# Tuning an antibody against Protein yippee-like

The target is Protein yippee-like from Viridiplantae, possibly a single domain of it.

Target sequence: MGRPFYEWLEGRCYACKMCHCNLASATELVSRQFHSKHGRAYLFNTAVNLSSGPREERMMTTGLHVVCDVYCSKCMWPVGWKYELAYEKSQKYKEGKVILERACVVDINTASSSSDDDEMQDQIGQEGAETDSDDY

Starting antibody Fv, numbered sequentially along each chain: VH: QVQLQQSGTELVMPGASVKMSCKASGYTFTNYLMHWVKQRPGQGLEWIGSIFPRLGTTSHNEKFKGKATLTVDESSSTAYMQLSSLTSEDSAVYFCSRIRRFDFALAYWGQGTSVTVSS VL: DIVLTQSPAILSVSPGERVSFSCRASQNIDDDIHWYQQRTNESPRLIIKYASQLASGIPSRFSGSGSGTDFTLSINSVESEDIADYYCQQSRGLPLTFGGGTKLELK

In silico complex, binder last:
Amino acid sequence: MGRPFYEWLEGRCYACKMCHCNLASATELVSRQFHSKHGRAYLFNTAVNLSSGPREERMMTTGLHVVCDVYCSKCMWPVGWKYELAYEKSQKYKEGKVILERACVVDINTASSSSDDDEMQDQIGQEGAETDSDDY
Amino acid sequence: QVQLQQSGTELVMPGASVKMSCKASGYTFTNYLMHWVKQRPGQGLEWIGSIFPRLGTTSHNEKFKGKATLTVDESSSTAYMQLSSLTSEDSAVYFCSRIRRFDFALAYWGQGTSVTVSS
Amino acid sequence: DIVLTQSPAILSVSPGERVSFSCRASQNIDDDIHWYQQRTNESPRLIIKYASQLASGIPSRFSGSGSGTDFTLSINSVESEDIADYYCQQSRGLPLTFGGGTKLELK
Repeated sequence: MGRPFYEWLEGRCYACKMCHCNLASATELVSRQFHSKHGRAYLFNTAVNLSSGPREERMMTTGLHVVCDVYCSKCMWPVGWKYELAYEKSQKYKEGKVILERACVVDINTASSSSDDDEMQDQIGQEGAETDSDDY
Repeated sequence: QVQLQQSGTELVMPGASVKMSCKASGYTFTNYLMHWVKQRPGQGLEWIGSIFPRLGTTSHNEKFKGKATLTVDESSSTAYMQLSSLTSEDSAVYFCSRIRRFDFALAYWGQGTSVTVSS
Repeated sequence: DIVLTQSPAILSVSPGERVSFSCRASQNIDDDIHWYQQRTNESPRLIIKYASQLASGIPSRFSGSGSGTDFTLSINSVESEDIADYYCQQSRGLPLTFGGGTKLELK
């Protein structure tokens, strides 16, 4: 495998703010109602072109989880986290899903578009990454 | 506490190479990009590039490709930058720096390494 | 590359005066601008992130404003410890770029 390749995404997608590598299709968006201490976060069923950090236990507002931070595979800037395990039964729907921080991504439409985003309430509860304990 | 401790002042000849270090402590070294920034008097600050220690993956400002080589030693939690083919334009202070996990502002800075290229 | 233009190059003020620093971006960067203070022979110190958010440990006399292309850092009552160079830096995209700096002096 001599060269890296990055998956192409059709239609409206979210890309790394820093290098514009595509990370997730808008059709994979599950919820816009997640939060971290740095603002809103978006939950996706799947995402592409990500590299994962180590698994770690993290206490979140909805209980203990195992997560790994995720990074844009092209530029390695941090963009969010992936849920590996949720200890609370009510939270298991998150397992395998990816959070992208709104502040770390830009909205790209590969077709012409108007700026038409409605912030809609989701039925899925809010989640925030509370701790930056290892950033201090 | 996050600390970035850089190597000391370098006096070097034109055409030579220099390798400086940035030893990190107080955090999990492999989880964060290490950034390098150049400061010449009167020229302000320039971003040189970054390295992700876990994978060795680098990004460079195009201006510094071929000039700066970024490496790490995970076992010592130390990042290195080597500058090659030195000229007077490379005389500067060089900083290592790191973001917070969720901010893209450069929150942590080493004390700087001064490089002087004498003629 | 996104170019940041700071003006003026030098600001001279008396203690207690309000001062404002200007940073203009060559394209829309929303609020992806950060401000640094650098005293003589020291490393840069983050003071404002994302245009208007005060960094940890920074006195409330510092503030930031703006969005899009025009950004302002302000000190509402200058103290002698504020004498330094001030830089803006964008994180909208790579390469990261800095403004040319503004030197703050006391009269």

All structures and outcomes here are computed, not measured, with each effect judged by comparing predicted interfaces.

## Step 1: heavy-chain D103->E

Problem: Heavy-chain D103 lies in CDR-H3. The starting design cannot be placed reliably on the target, so this aspartate has no contacts to go by. What does D103->E do?

Solution: The mutant is a better predicted binder and becomes the parent. E103 rests against the target's H38. Glutamate keeps the charge and adds a methylene group, so extra reach may be what helps.

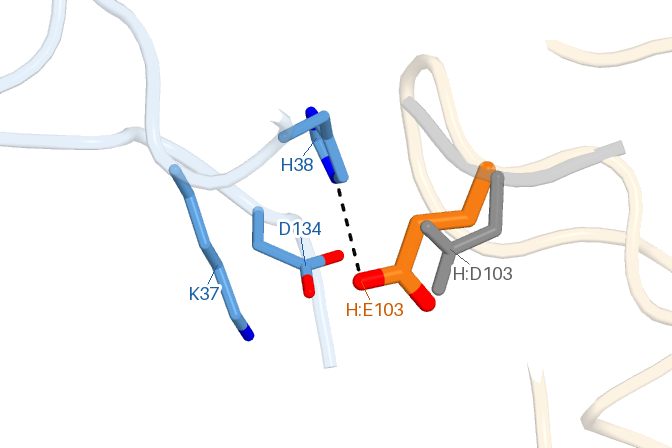
Heavy-chain D103->E near target K37, H38 and D134, with the old side chain gray, the new one orange and the target's residues blue. In every panel, a dashed line is a polar contact in that particular model; the discussion ignores those that don't recur across predictions.

## Step 2: heavy-chain Y108->L

Problem: Heavy-chain Y108, at the end of CDR-H3, grazes the target's terminal Y136. How does Y108->L fare?

Solution: Predicted affinity falls sharply, and the parent stays. The complex no longer has a dependable pose. So light a contact hardly explains the loss, though the ring may also support its own loop.

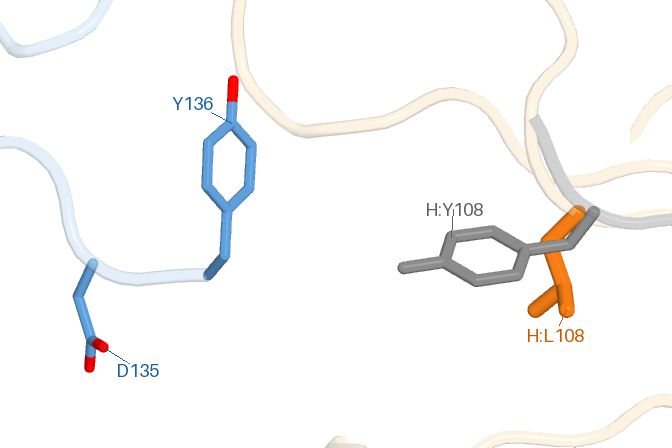
Heavy-chain Y108->L beside target D135 and Y136.

## Step 3: heavy-chain F52->Y

Problem: Heavy-chain F52 in CDR-H2 lies against target Y71 and M76. What follows from adding a hydroxyl with F52->Y?

Solution: This is a far poorer predicted binder, and it is dropped. Its placement on the target becomes uncertain. The largely nonpolar patch may lack room for a hydroxyl, or a partner to repay burying it.

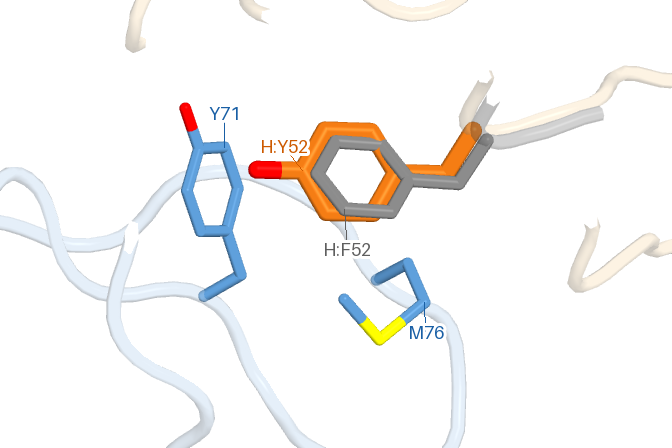
Heavy-chain F52->Y, overlaid on the parent's pose, with target Y71 and M76.

## Step 4: heavy-chain L55->E

Problem: Heavy-chain L55, also in CDR-H2, makes a hydrophobic contact with target M76. What happens when L55->E puts a charge here?

Solution: Predicted affinity rises, and E55 joins E103 in the parent. The glutamate still touches M76 and gains a hydrogen bond to S51 on a target strand. Its carbon stem probably stands in for leucine while its tip finds a polar partner.

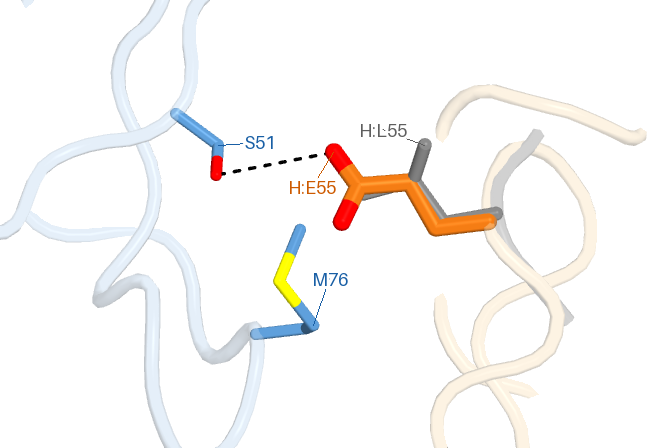
Heavy-chain L55->E with target S51 and M76.

## Step 5: heavy-chain Y108->M

Problem: In the current parent, heavy-chain Y108 sits against target Y136. What is the effect of Y108->M?

Solution: The mutation is predicted to be harmful, so tyrosine stays. M108 still contacts Y136. Since leucine also does worse, the position seems to prefer tyrosine's ring or hydroxyl to a purely hydrophobic chain, with flexible methionine perhaps the closer imitation.

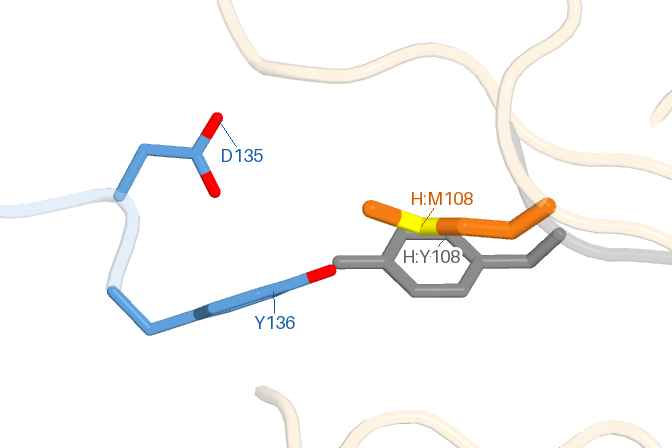
Heavy-chain Y108->M beside target D135 and Y136.

## Step 6: light-chain L94->Y

Problem: Light-chain L94 in CDR-L3 nestles against target M18 and W77, and its backbone hydrogen-bonds to that of M18. How does L94->Y change the prediction?

Solution: Predicted affinity falls steeply, and the parent is unchanged. No reliable binding arrangement emerges. Backbone pairing holds this residue close to the target, where a long, rigid ring may not fit.

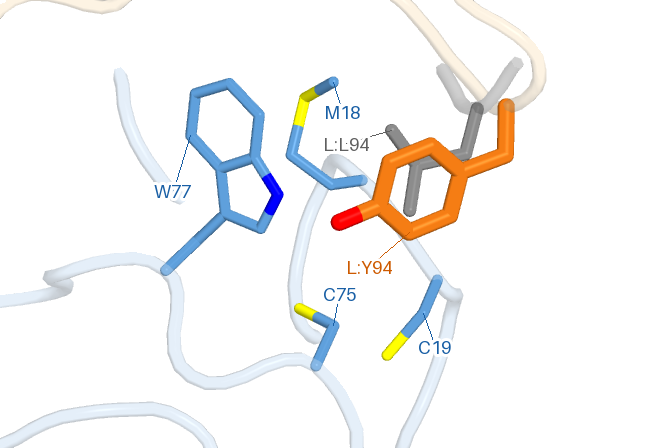
Light-chain L94->Y, overlaid on the parent's pose, with target M18, C19, C75 and W77.

## Step 7: heavy-chain F104->W

Problem: Heavy-chain F104 in CDR-H3 contacts target M18, W77, P78 and C104. What does the larger ring system of F104->W do?

Solution: It is predicted to be very harmful and is not kept. The antibody loses its well-defined position. Tryptophan is plausibly too bulky for the space these target residues enclose.

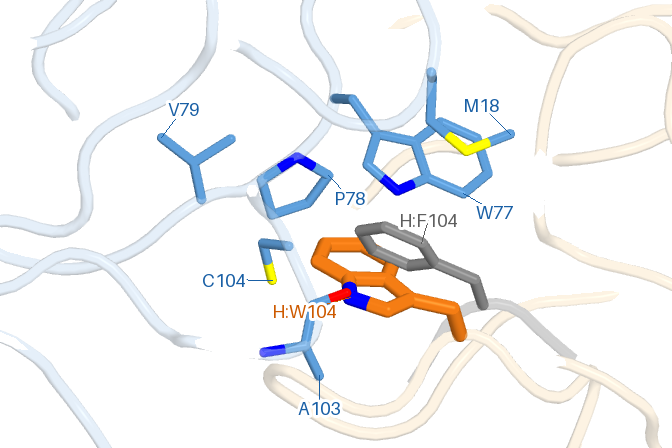
Heavy-chain F104->W among target M18, W77, P78 and C104.

## Step 8: light-chain L96->F

Problem: Light-chain L96 in CDR-L3 touches target W77. What comes of giving it an aromatic side chain with L96->F?

Solution: The result is a much poorer predicted binder, so leucine remains. The modelled complex is too uncertain to show contacts. This part of CDR-L3 typically lies close to the heavy chain, and a larger residue could crowd either that junction or W77.

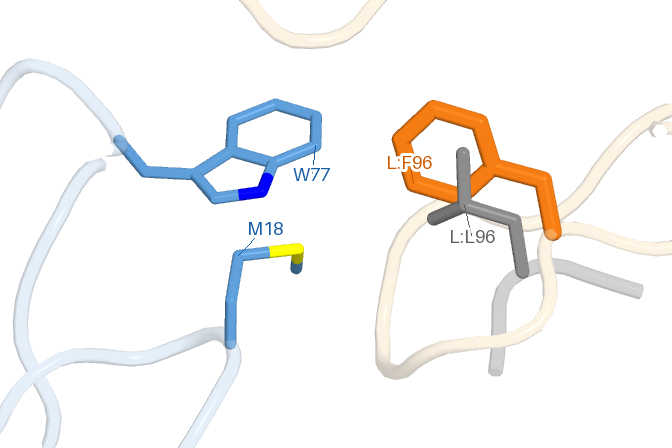
Light-chain L96->F with target M18 and W77.

## Step 9: heavy-chain F104->H

Problem: Heavy-chain F104 still sits among target M18, W77, P78 and C104. How does the smaller, more polar ring of F104->H fare?

Solution: The mutation is predicted to be helpful, and H104 is carried forward with E55 and E103. Histidine keeps the contacts with M18, W77 and C104 but gives up P78. No new bond explains the gain. Taken with the tryptophan result, it suggests a tight space that suits a compact ring.

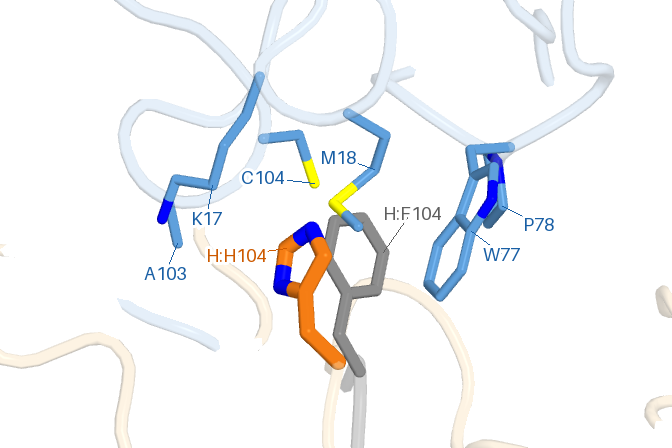
Heavy-chain F104->H among target M18, W77, P78 and C104.

## Step 10: light-chain D32->R

Problem: Light-chain D32 in CDR-L1 lies alongside target K17 and forms a salt bridge with it. What does D32->R do?

Solution: Predicted affinity falls a long way, and the parent stands. The mutant has no trustworthy pose. Reversing the charge probably turns attraction to K17 into repulsion, while also adding bulk.

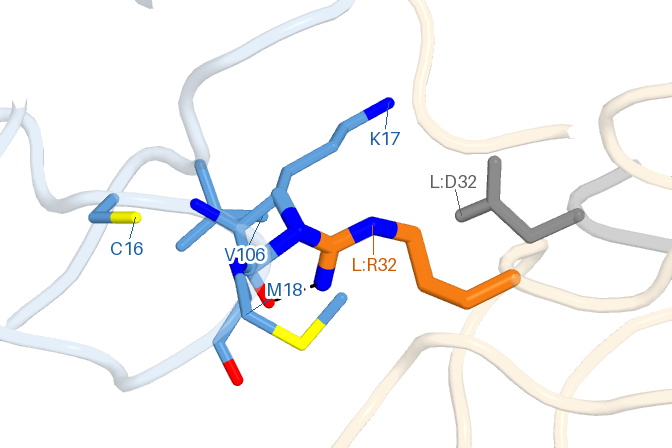
Light-chain D32->R near target K17, M18 and V106.

## Step 11: light-chain L96->R

Problem: In this parent, light-chain L96 only brushes target M18. What is the outcome of L96->R?

Solution: The mutation is predicted to be severely harmful and is discarded. Again the complex cannot be placed with confidence. Both arginine and phenylalanine are larger than leucine, which points to limited room, and arginine may also bury an unpaired charge.

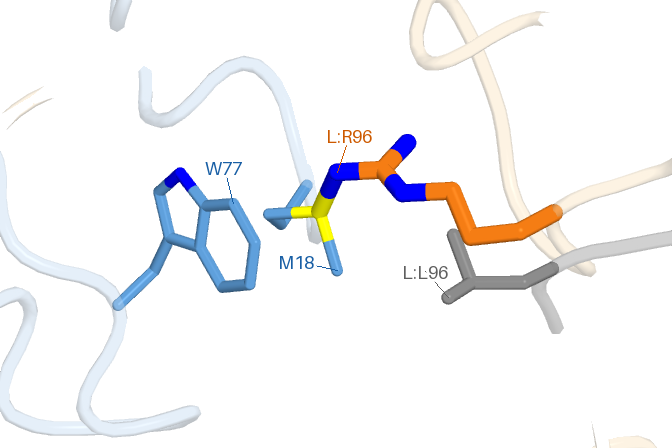
Light-chain L96->R with target M18 and W77.

## Step 12: heavy-chain R100->K

Problem: Heavy-chain R100 in CDR-H3 leans on D135 in the target's acidic tail. What happens with R100->K?

Solution: The swap is predicted to be harmless, with about the same result as the parent, which is retained. K100 also contacts D135. Either long, positive side chain apparently serves, so arginine's guanidinium group seems dispensable here.

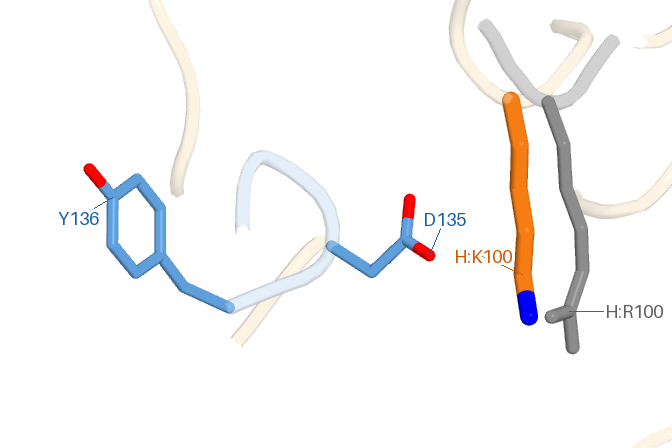
Heavy-chain R100->K beside target D135 and Y136.

## Step 13: heavy-chain F102->Y

Problem: Heavy-chain F102 in CDR-H3 is surrounded by target H38, P78, V79, G80, W81, E101 and C104. How does F102->Y fare in this pocket?

Solution: The mutant is a poorer predicted binder, so phenylalanine stays. Y102 keeps those neighbours and adds hydrogen bonds to target D69 and the backbone of G80, so the contacts alone do not explain the decline. Stripping water from the hydroxyl may cost more than the bonds return, or it may disturb the salt bridge between D69 and heavy-chain R101.

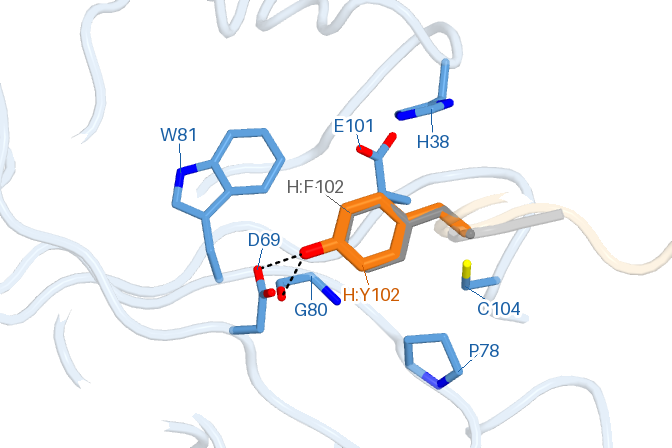
Heavy-chain F102->Y with target H38, D69, P78, G80, W81, E101 and C104.

## Step 14: heavy-chain F52->W

Problem: Heavy-chain F52 continues to rest on target Y71 and M76. What is the effect of F52->W?

Solution: Predicted affinity falls heavily, and the parent is kept. No convincing pose remains. Tryptophan and tyrosine both add size and a polar group, so this patch seems closely matched to a plain phenyl ring.

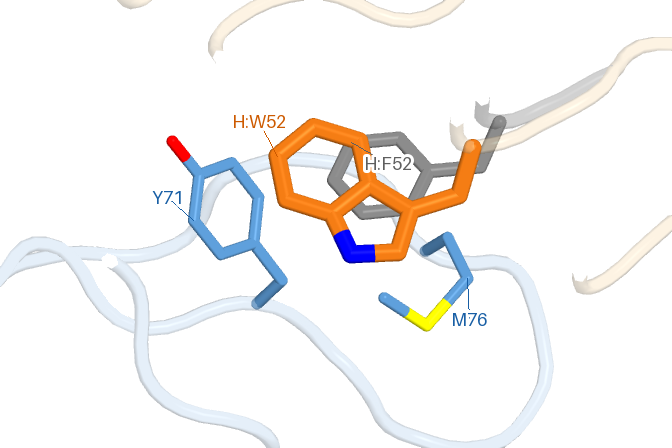
Heavy-chain F52->W with target Y71 and M76.

## Step 15: heavy-chain R54->M

Problem: Heavy-chain R54 in CDR-H2 makes glancing contact with target G53, P54 and Y71. What does removing its charge with R54->M do?

Solution: The mutation is predicted to be harmful and is set aside. M54 settles against G53 but no longer reaches P54 or Y71. These small changes explain little, though a positive charge may be useful near a target that is acidic overall.

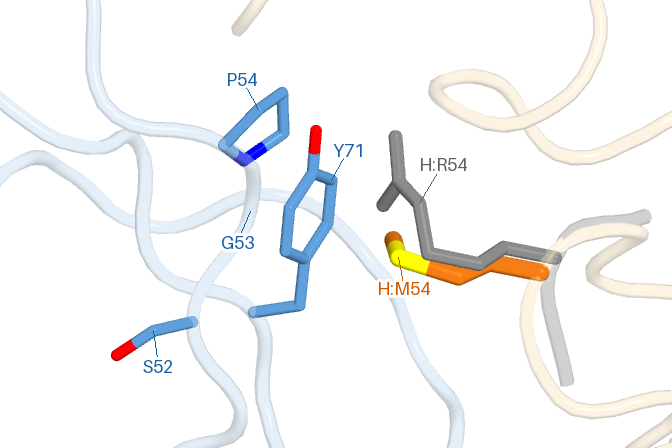
Heavy-chain R54->M near target G53, P54 and Y71.

## Step 16: heavy-chain R101->G

Problem: Heavy-chain R101 in CDR-H3 forms a salt bridge with target D69 and a backbone hydrogen bond to H38, while lying near the like-charged R58. What is the net effect of R101->G?

Solution: The mutant is a poorer predicted binder, and arginine is retained. G101 only skims H38 and P78, with the salt bridge and hydrogen bond both gone. Their loss, perhaps with a floppier loop, seems to outweigh any relief from repulsion by R58.

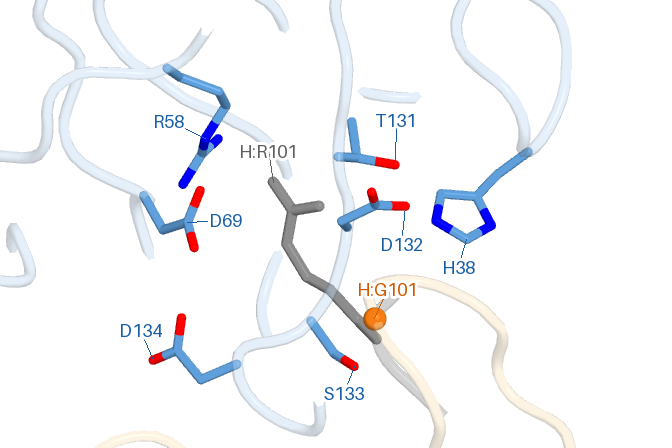
Heavy-chain R101->G with target H38, R58 and D69.

## What this target wants

The best design carries heavy-chain L55->E/D103->E/F104->H. It is a far better predicted binder than the start, and its modelled interface is confident.

Final sequence: VH: QVQLQQSGTELVMPGASVKMSCKASGYTFTNYLMHWVKQRPGQGLEWIGSIFPREGTTSHNEKFKGKATLTVDESSSTAYMQLSSLTSEDSAVYFCSRIRRFEHALAYWGQGTSVTVSS VL: DIVLTQSPAILSVSPGERVSFSCRASQNIDDDIHWYQQRTNESPRLIIKYASQLASGIPSRFSGSGSGTDFTLSINSVESEDIADYYCQQSRGLPLTFGGGTKLELK

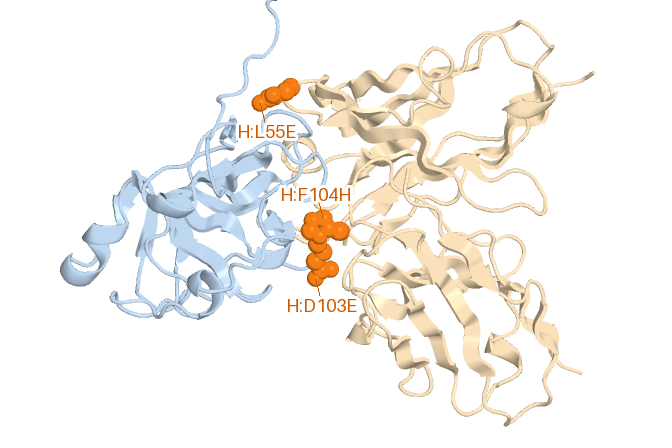
The whole final complex, with the target pale blue, the antibody pale orange and the side chains that differ from the start as orange spheres.

The predictions favor a close, mostly nonpolar fit around the target's M76, W77 and P78 loop and the neighbouring M18. Heavy-chain L33, H35, T57 and I99 line this loop, though none is varied. Among the tested positions, the preference is for phenylalanine at heavy-chain 52 and in the pocket at 102, compact histidine at heavy-chain 104, and leucine at light-chain 94 and 96.

Around that core, they favor well-placed polar partners: heavy-chain E55 for target S51, heavy-chain R101 for target D69, and light-chain D32 for target K17. Glutamate is preferred at heavy-chain 103, although it shows no direct contact in the final model, and arginine at heavy-chain 54. At the target's tail, heavy-chain Y108 touches Y136 and hydrogen-bonds to the backbone of D135, while heavy-chain 100 accepts arginine or lysine.

The predictions disfavor enlarging the core side chains, adding hydroxyls to the interface phenylalanines, replacing heavy-chain Y108 with a nonaromatic residue, and breaking either salt bridge.